The target is an HNH endonuclease from Holdemanella, or possibly a single domain of it. The site combines a loop, which offers both exposed backbone and hydrophobic side chains, with helical surfaces where nonpolar and charged residues lie close together.

The target sequence: MYKSKRSQATDIDLKTRKLVKERDQMCIFCGSTYRIELAHTILSRNNGGLGCEKNLVCACQRCHRIMDSESPKGKKLREIAIKYLERIYGNIDESEVKYNAKSK

The binder was a nanobody, numbered here sequentially along its chain, and it started as: QVQLAETGGGLVQPGGARTLSCAASESVSSFRYLGWYRQAPGKPRELVAEIVGKTVTKYGDSLKGRFTISRDNAANTVNLQMNNLAPEDTALYYCNAERFRGDLELDYWGQGTQVTVSS

Predicted complex (target, then binder):
């Protein structure tokens, strides 16, 4: 399957998957090691969020689905994940994790 | 119920070294943040060192190089090696552990262990 430049930038390559899984080890929200997914966090894939370590956390399937919902609980999970990433990397400006068609 | 117990405090001469240890009642690997904070009289509590996730370490300003945080999963402890201690390092040192349960942030503190560096 061919990917557009945007899809290439927002997808998660194997190197990034390994790095994030080693960093987080488990679902950051519940500690589960079962069916771990990598969740776009600062900026969603639909909004051009890059598939990079500063924009990703490990989450089990259940927590990831809740995190992506519009529920109050989902908003709280997203806040937790953003705070967690910022504790690791410092303040993360949205522009650092956003696909920019002009430059790349 | 998570309990954290600090040991290793006491009186130290300037230039000396000391290792603080924090024993946890649950696996240290279950926490997203593990750290040491300190508070000197009349000052706010400040970060000394922390581990985020598995391996990311962060240190308070000017403490990197003198202080080293580590996790010992076999002993179930979080340790702080302090070298070249000075009177300004005199403080009550607290162990901290944090994790999440869904949308709940769970935060645990030890009672603290006093480190006093004689002048």
């Amino acid at each position: 399957m061919y990917k557009s430049k945007r899809s290439q930038a927002t997808d998660i390559d194997l190197k990034t998957r390994k790095l994030v899984k080693e960093r987080d080890q488990m679902c950051i929200f519940c500690g589960s090691t079962y069916r771990i997914e990598l969740a776009h966090t600062i900026l969603s894939r639909n909004n051009g969020g890059l598939g990079c370590e500063k924009n990703l956390v490990c989450a089990c399937q259940r927590c990831h689905r809740i995190m992506d919902s519009e529920s109050p609980k989902g908003k709280k999970l997203r806040e937790i994940a953003i705070k967690y990433l910022e504790r690791i990397y410092g303040n993360i400006d949205e522009s650092e994790v956003k696909y920019n068609a002009k430059s790349k | 119920q998570v309990q954290l117990a600090e040991t290793g405090g006491g009186l130290v001469q300037p230039g000396g070294a000391r290792t603080l240890s924090c024993a946890a009642s649950e696996s240290v690997s279950s926490f997203r943040y593990l750290g040491w904070y300190r508070q000197a009289p009349g000052k706010p509590r400040e970060l000394v060192a922390e581990i985020v996730g598995k391996t990311v370490t962060k240190y308070g300003d000017s403490l990197k190089g003198r202080f080293t945080i580590s996790r010992d999963n076999a002993a179930n402890t979080v340790n702080l090696q302090m070298n070249n201690l000075a009177p300004e390092d005199t403080a009550l040192y607290y162990c901290n552990a944090e994790r999440f349960r869904g949308d709940l942030e769970l935060d645990y503190w030890g009672q603290g262990t006093q480190v006093t560096v004689s002048s």

All structures and effects on binding described here came from a prediction model's assessment of the interface, and none was measured.

At the start, the nanobody's CDR1 placed R32 against the target loop and Y33 against the target's Y84 and R87. CDR2 reached from the target's E22 to I88, while CDR3 set F100 against the target's F29 and I80. Binder residues E50 and E98 both formed salt bridges with the target's R87. Each candidate was made from the working design, the best so far, and compared with it.

## Y33R

Y33R was predicted to impair binding. The CDR1 tyrosine had rested on the target's Y84 and R87, whereas arginine reached only R87 and brought a like charge close to it. Despite new contacts elsewhere, the binder also lost the salt bridges from K54 to the target's E22 and from E98 to R87. Repulsion and lost aromatic packing probably both contributed.

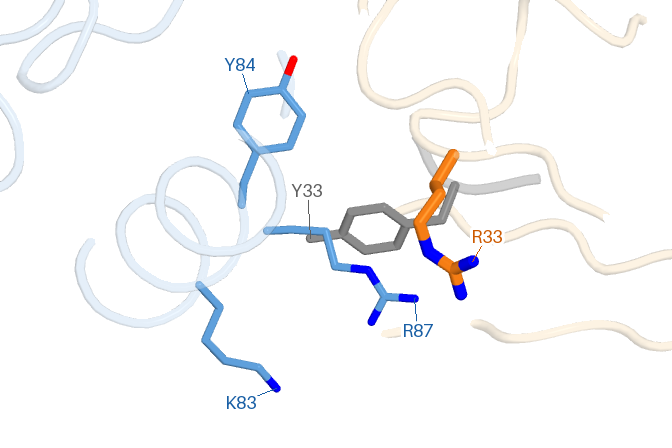
Y33R near the target's K83, Y84 and R87, with the old side chain gray, the new one orange and target residues blue. Here and below, any dashes link polar atoms that lie close in one sampled model; some don't hold up in repeat predictions, and the text doesn't count them.

## Y33F+K54G

With Y33F+K54G, the modelled interaction got stronger, and this candidate became the working design. Phenylalanine kept the tyrosine's contacts with the target's Y84 and R87. In CDR2, glycine gave up the lysine's contacts with the target's E22 and Q25, salt bridge included, but retained the backbone hydrogen bond to R23. The binder's E105 also gained contact with the target's I80. Neither mutation could be credited alone.

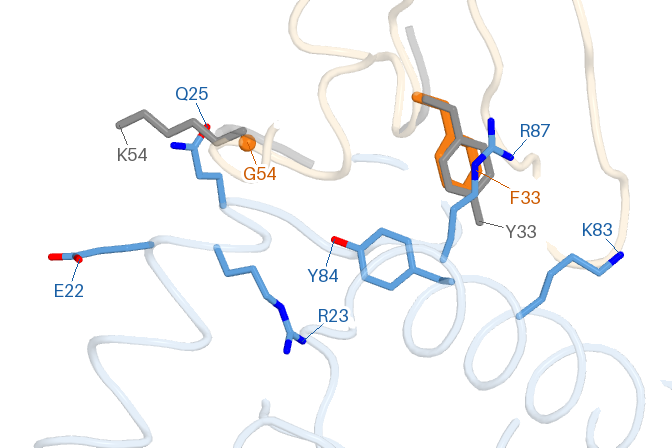
Y33F+K54G with the target's E22, R23, Q25, Y84 and R87.

## F33Y+G54E

F33Y+G54E left predicted binding about the same, so the working design stayed. The restored tyrosine met the same target residues as phenylalanine. Glutamate kept the backbone bond to the target's R23 and added packing against R23 and Q25. Unless opposing effects cancelled, both positions had some latitude.

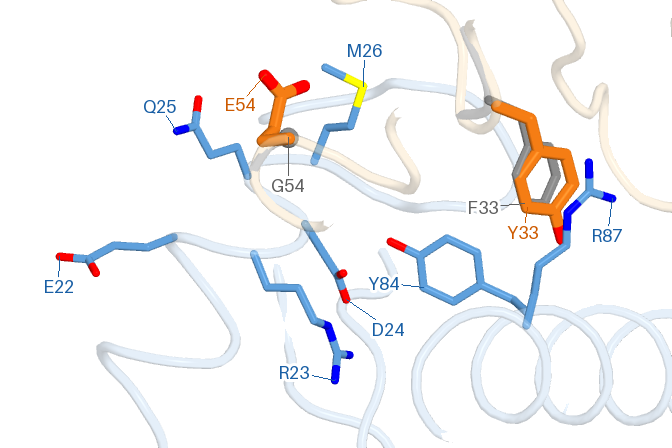
F33Y+G54E beside the target's R23, Q25, Y84 and R87.

## G53D+F100L

G53D+F100L was a far poorer predicted binder. The model could not place it reliably, so its new contacts were unknown. The binder's G53 had only grazed the target's R23 and Y84, and F100 had lain against F29 and I80. Crowding from aspartate or the loss of the ring could have been responsible.

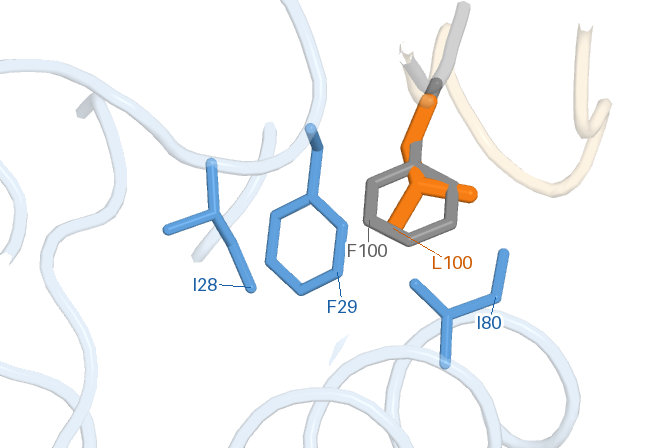
F100L, laid onto the earlier design's pose, with the target's I28, F29 and I80.

## V52P+K58S

V52P+K58S was predicted to destabilize the complex greatly. The CDR2 valine had touched the target's Y84, R87 and I88, but proline kept only I88. Serine lost the lysine's hydrogen bond to the backbone of the target's R87, probably because it was too short. Together the mutations thinned CDR2's contact with this helix.

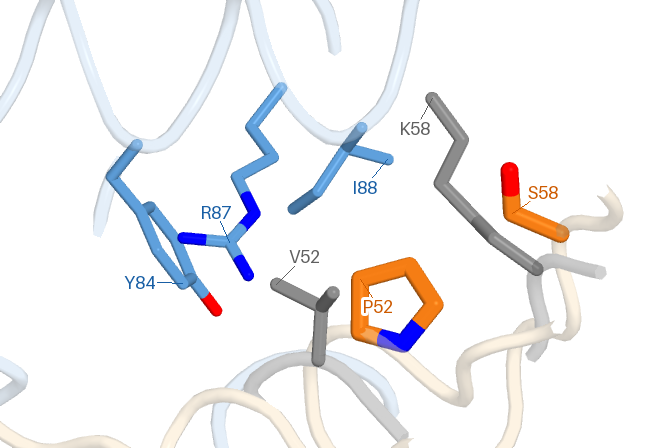
V52P+K58S facing the target's Y84, R87 and I88.

## V52E+D103L

The modelled interaction became much weaker with V52E+D103L, and no dependable binding arrangement emerged. Glutamate put a charge where valine had met the target's Y84, R87 and I88, a largely nonpolar contact. Leucine removed a CDR3 acid that had lain against the target's K73 and K76. Either mismatch was a plausible cause.

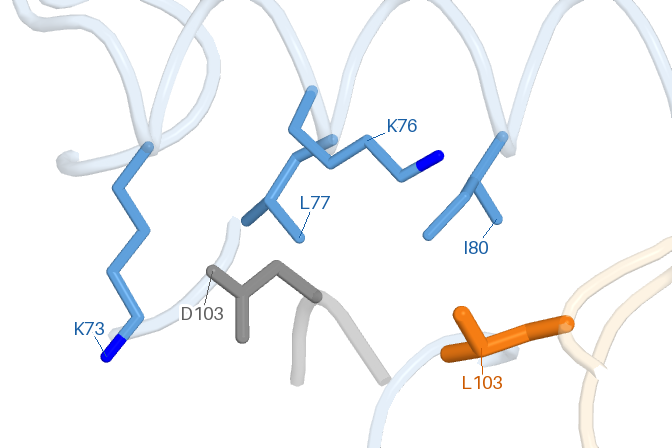
D103L, superposed on the earlier design's pose, among the target's K73, K76, L77 and I80.

## F33V

On its own, F33V was inferior by the score. Valine still touched the target's R87 but no longer reached Y84. Being hydrophobic was apparently not enough at this position, where a flat ring could span both target side chains.

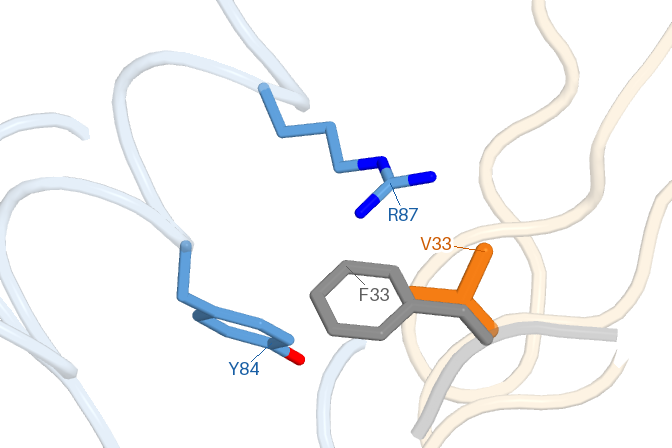
F33V next to the target's Y84 and R87.

## E98Y

E98Y made a poorer predicted binder. The CDR3 glutamate had formed a salt bridge with the target's R87, which tyrosine only brushed. A new contact between the binder's F100 and the target's Y84 did not compensate. The lost charge pair or a poor fit for the ring might have been the cost.

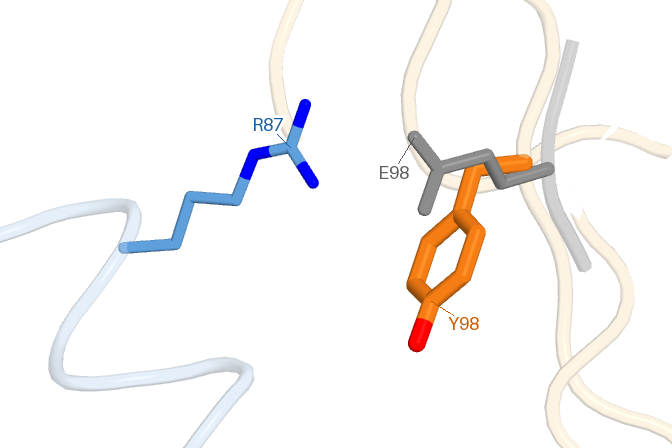
E98Y and the target's R87.

## F33W+V52Y

F33W+V52Y was predicted to impair binding severely. Tryptophan retained the contacts with the target's Y84 and R87, but tyrosine at 52 lost both and kept only I88. The binder's V56 also left the target's I88, and its D103 left K73. Two enlarged side chains beside the same helix may have been more than the space allowed.

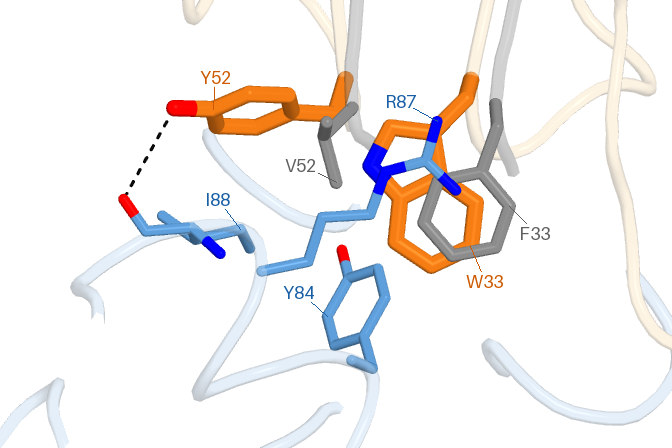
F33W+V52Y against the target's Y84, R87 and I88.

## F100I

F100I weakened the modelled interaction. Isoleucine touched the target's F29 and I80 just as phenylalanine had, so the contacts alone did not explain the result. A broad aromatic ring may simply have covered this hydrophobic patch better than a branched side chain.

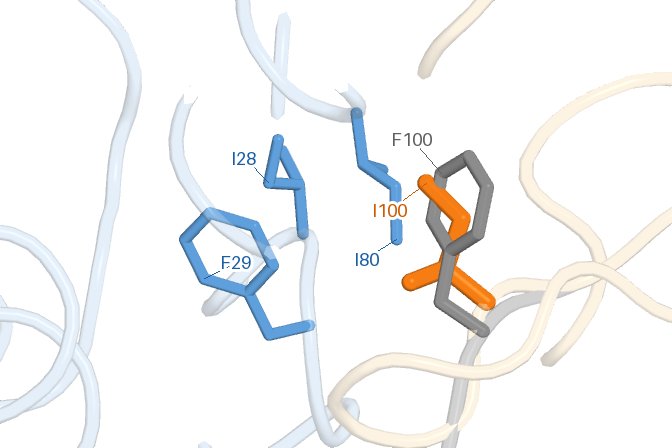
F100I beside the target's I28, F29 and I80.

## E50P+G54Y

E50P+G54Y was far inferior by the score. Proline removed the salt bridge from the binder's position 50 to the target's R87 and made no lasting contact in return. Tyrosine preserved the backbone bond to the target's R23 and added contact with Q25. That made proline, which can also distort a strand, the likelier cause, though it was not tested alone.

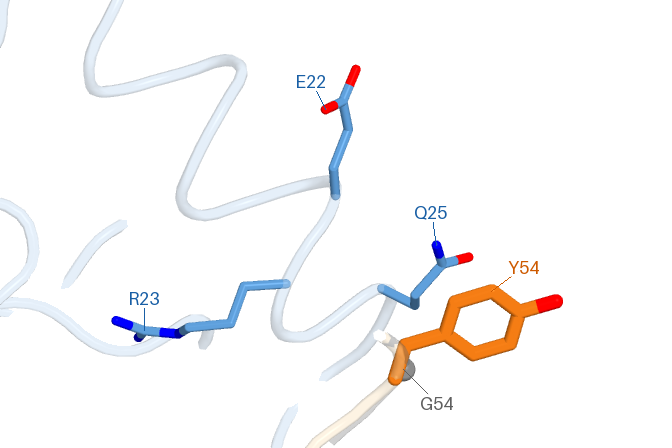
G54Y with the target's E22, R23 and Q25.

## R32S+F100L

For R32S+F100L, predicted binding was much poorer, and the model found no convincing way to dock the nanobody. The arginine had bonded to the backbone of the target's D24 and lain across M26, I28 and Y84. Both candidates containing F100L had now lost a reliable placement, which cast suspicion on the leucine, but each carried a second mutation.

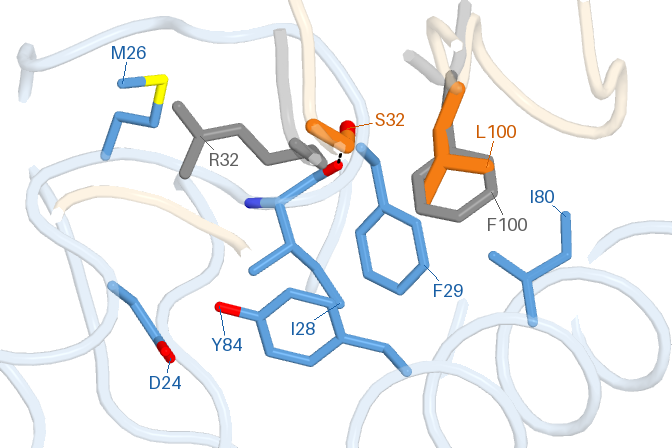
R32S+F100L with the target's D24, M26, I28, F29, I80 and Y84.

## R32N

R32N was predicted to improve binding and was carried into the working design. Asparagine gave up the arginine's packing and its bond to the target's D24, forming a hydrogen bond to the backbone of I28 instead. Meanwhile the binder's F100 gained contact with the target's Y84. A compact amide seemed to suit the loop edge, and perhaps left more room for the ring.

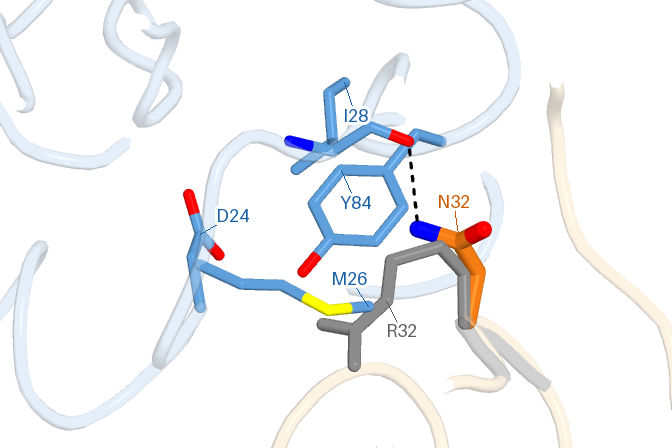
R32N near the target's D24, M26, I28 and Y84.

## E98R

E98R made no appreciable difference to the modelled interaction and was not kept. This was surprising, because a salt bridge to the target's R87 gave way to a like charge nearby. A new hydrogen bond from the binder's Y37 to R87 may have compensated. The bridge therefore looked dispensable here, and its loss was probably not the whole explanation for E98Y.

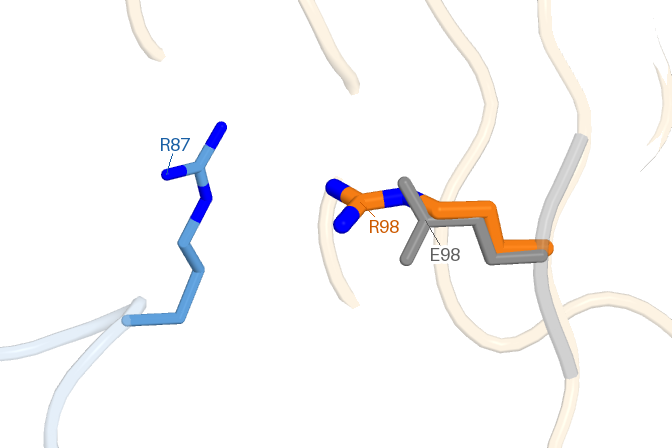
E98R alongside the target's R87.

## E105D

By the score, E105D was level with the working design, which stayed unchanged. The shorter CDR3 acid kept the salt bridge to the target's K83 but lost contact with I80. The binder's E98 also paired with K83, and N32 reached the target's Y84. Either acid appeared to serve at position 105.

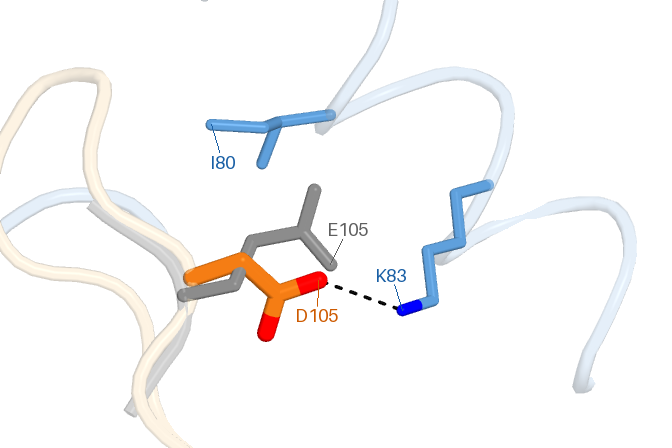
E105D with the target's I80 and K83.

## V52I+F100G

V52I+F100G was predicted to destabilize the complex substantially. Isoleucine kept the valine's contacts with the target's Y84 and I88 and added R87. Glycine, however, scarcely met the target's F29 and I80 and lost Y84. CDR3 loosened more widely, as G102 lost its backbone bond to the target's F29 and D103 left K76. New CDR2 bonds did not make up for this, and the missing ring was the likelier cause.

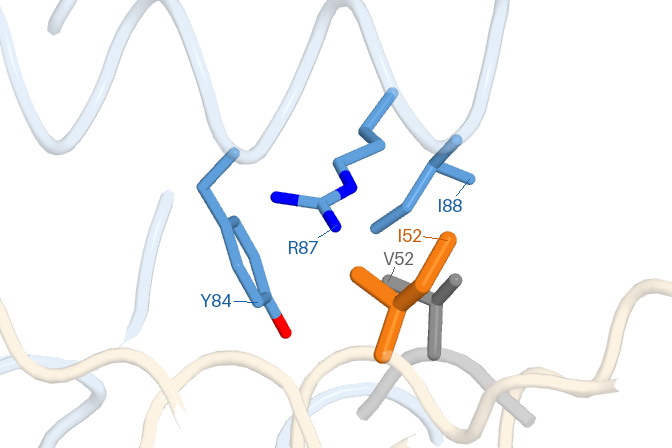
V52I facing the target's Y84, R87 and I88.

## G54P+V56A

G54P+V56A gave a weaker modelled interaction. Proline, which has no backbone NH to donate, touched the target's Q25 but lost the hydrogen bond to R23 that lysine, glycine, glutamate and tyrosine had all made. Alanine fell short of the target's I88, where valine had rested. Either loss in CDR2 could have mattered.

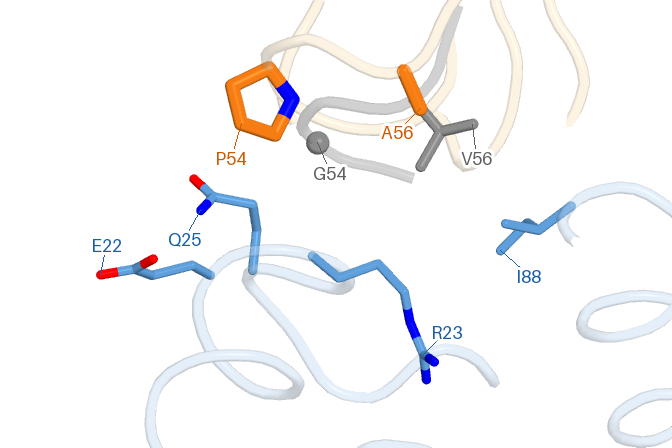
G54P+V56A with the target's E22, R23, Q25 and I88.

## V52L+G54K

V52L+G54K was a better predicted binder and became the working design. Leucine contacted the target's R87 and I88, where valine had most recently met Y84 and I88. The returning lysine kept the backbone bond to the target's R23 and lay against R23 and Q25, without its original salt bridge to E22. Elsewhere, the binder's N32 reached the target's Y84, T55 met R23, and K58 bonded to the backbone of I88. CDR2 seemed to sit more snugly, though the two mutations were not separated.

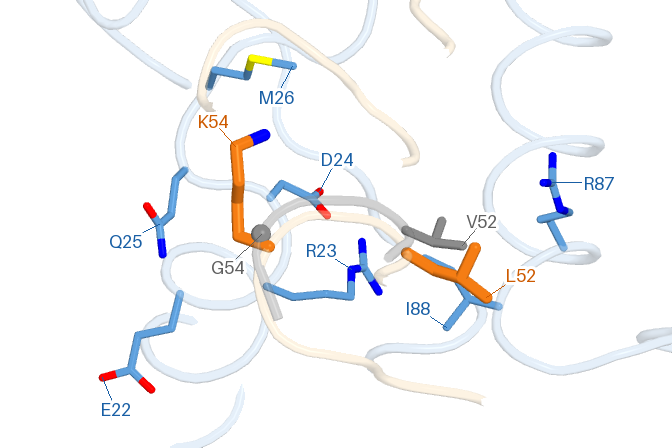
V52L+G54K beside the target's R23, Q25, R87 and I88.

## S29N+L52F

S29N+L52F was predicted to impair binding. The binder's position 29, in CDR1, remained marginal, skimming the target's Q25 as well as M26. Phenylalanine kept the target's I88 but lost R87. The backbone bond to the target's R23 moved from the binder's K54 to G53, and K54 lost its packing on R23 and Q25, suggesting that the ring had displaced CDR2.

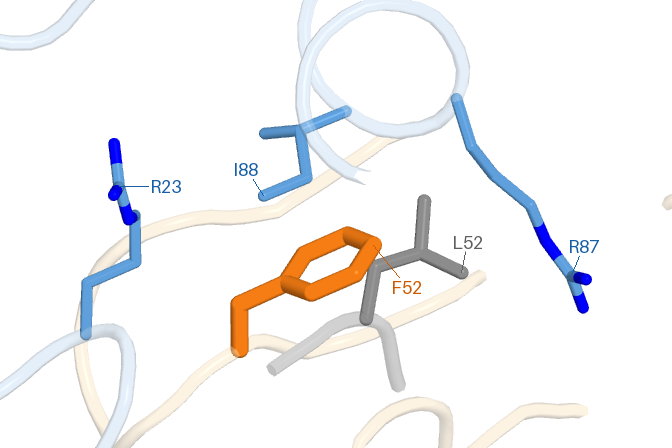
L52F among the target's R23, R87 and I88.

## The resulting design

The best design overall was the V52L+G54K candidate, a far better predicted binder than the start, with a confidently modelled interface. Because position 54 had returned to lysine, its net mutations were R32N+Y33F+V52L.

Its sequence: QVQLAETGGGLVQPGGARTLSCAASESVSSFNFLGWYRQAPGKPRELVAEILGKTVTKYGDSLKGRFTISRDNAANTVNLQMNNLAPEDTALYYCNAERFRGDLELDYWGQGTQVTVSS

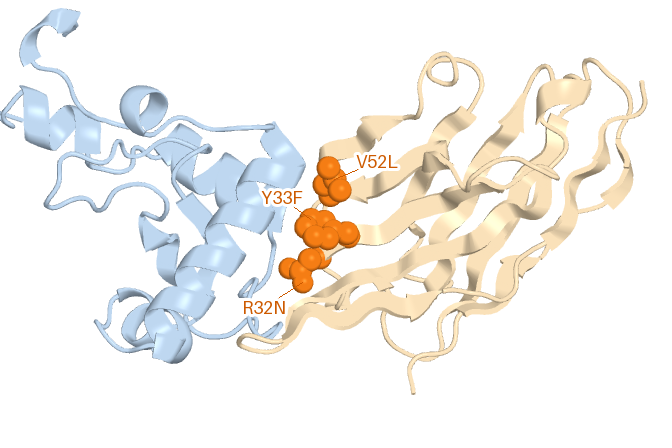
The whole final complex, with the target pale blue, the binder pale orange and side chains that differ from the start as orange spheres.

## What the target wants

The predictions favored hydrophobic side chains of the right shape against the target's I80, Y84, R87 and I88. On the binder, that meant phenylalanine at 100, phenylalanine or perhaps tyrosine at 33, and a medium aliphatic residue such as leucine at 52, with V56 alongside. Smaller replacements at 100, and valine or arginine at 33, were disfavored. So were aromatic, acidic and proline residues at 52, although these always came with another mutation.

Along the target's R23 to F29 stretch, the favored design relied on hydrogen bonds to the backbone: from the N32 side chain to I28, and from the binder's backbone at 54 and 102 to R23 and F29. Position 54 made its bond with varied side chains, but proline broke it. At the helix end, the binder's K58 bonded to the backbone of the target's R87 and I88.

The favored design also met the target's positive charges with acids, pairing E50 with R87, D103 with K76, and E105 with K83, where aspartate served equally well. The binder's position 98 was less strict about charge, accepting arginine though not tyrosine. Overall, the predictions favored keeping the rings at 33 and 100, preserving the backbone bonds, and avoiding proline in CDR2 or excess bulk at 52.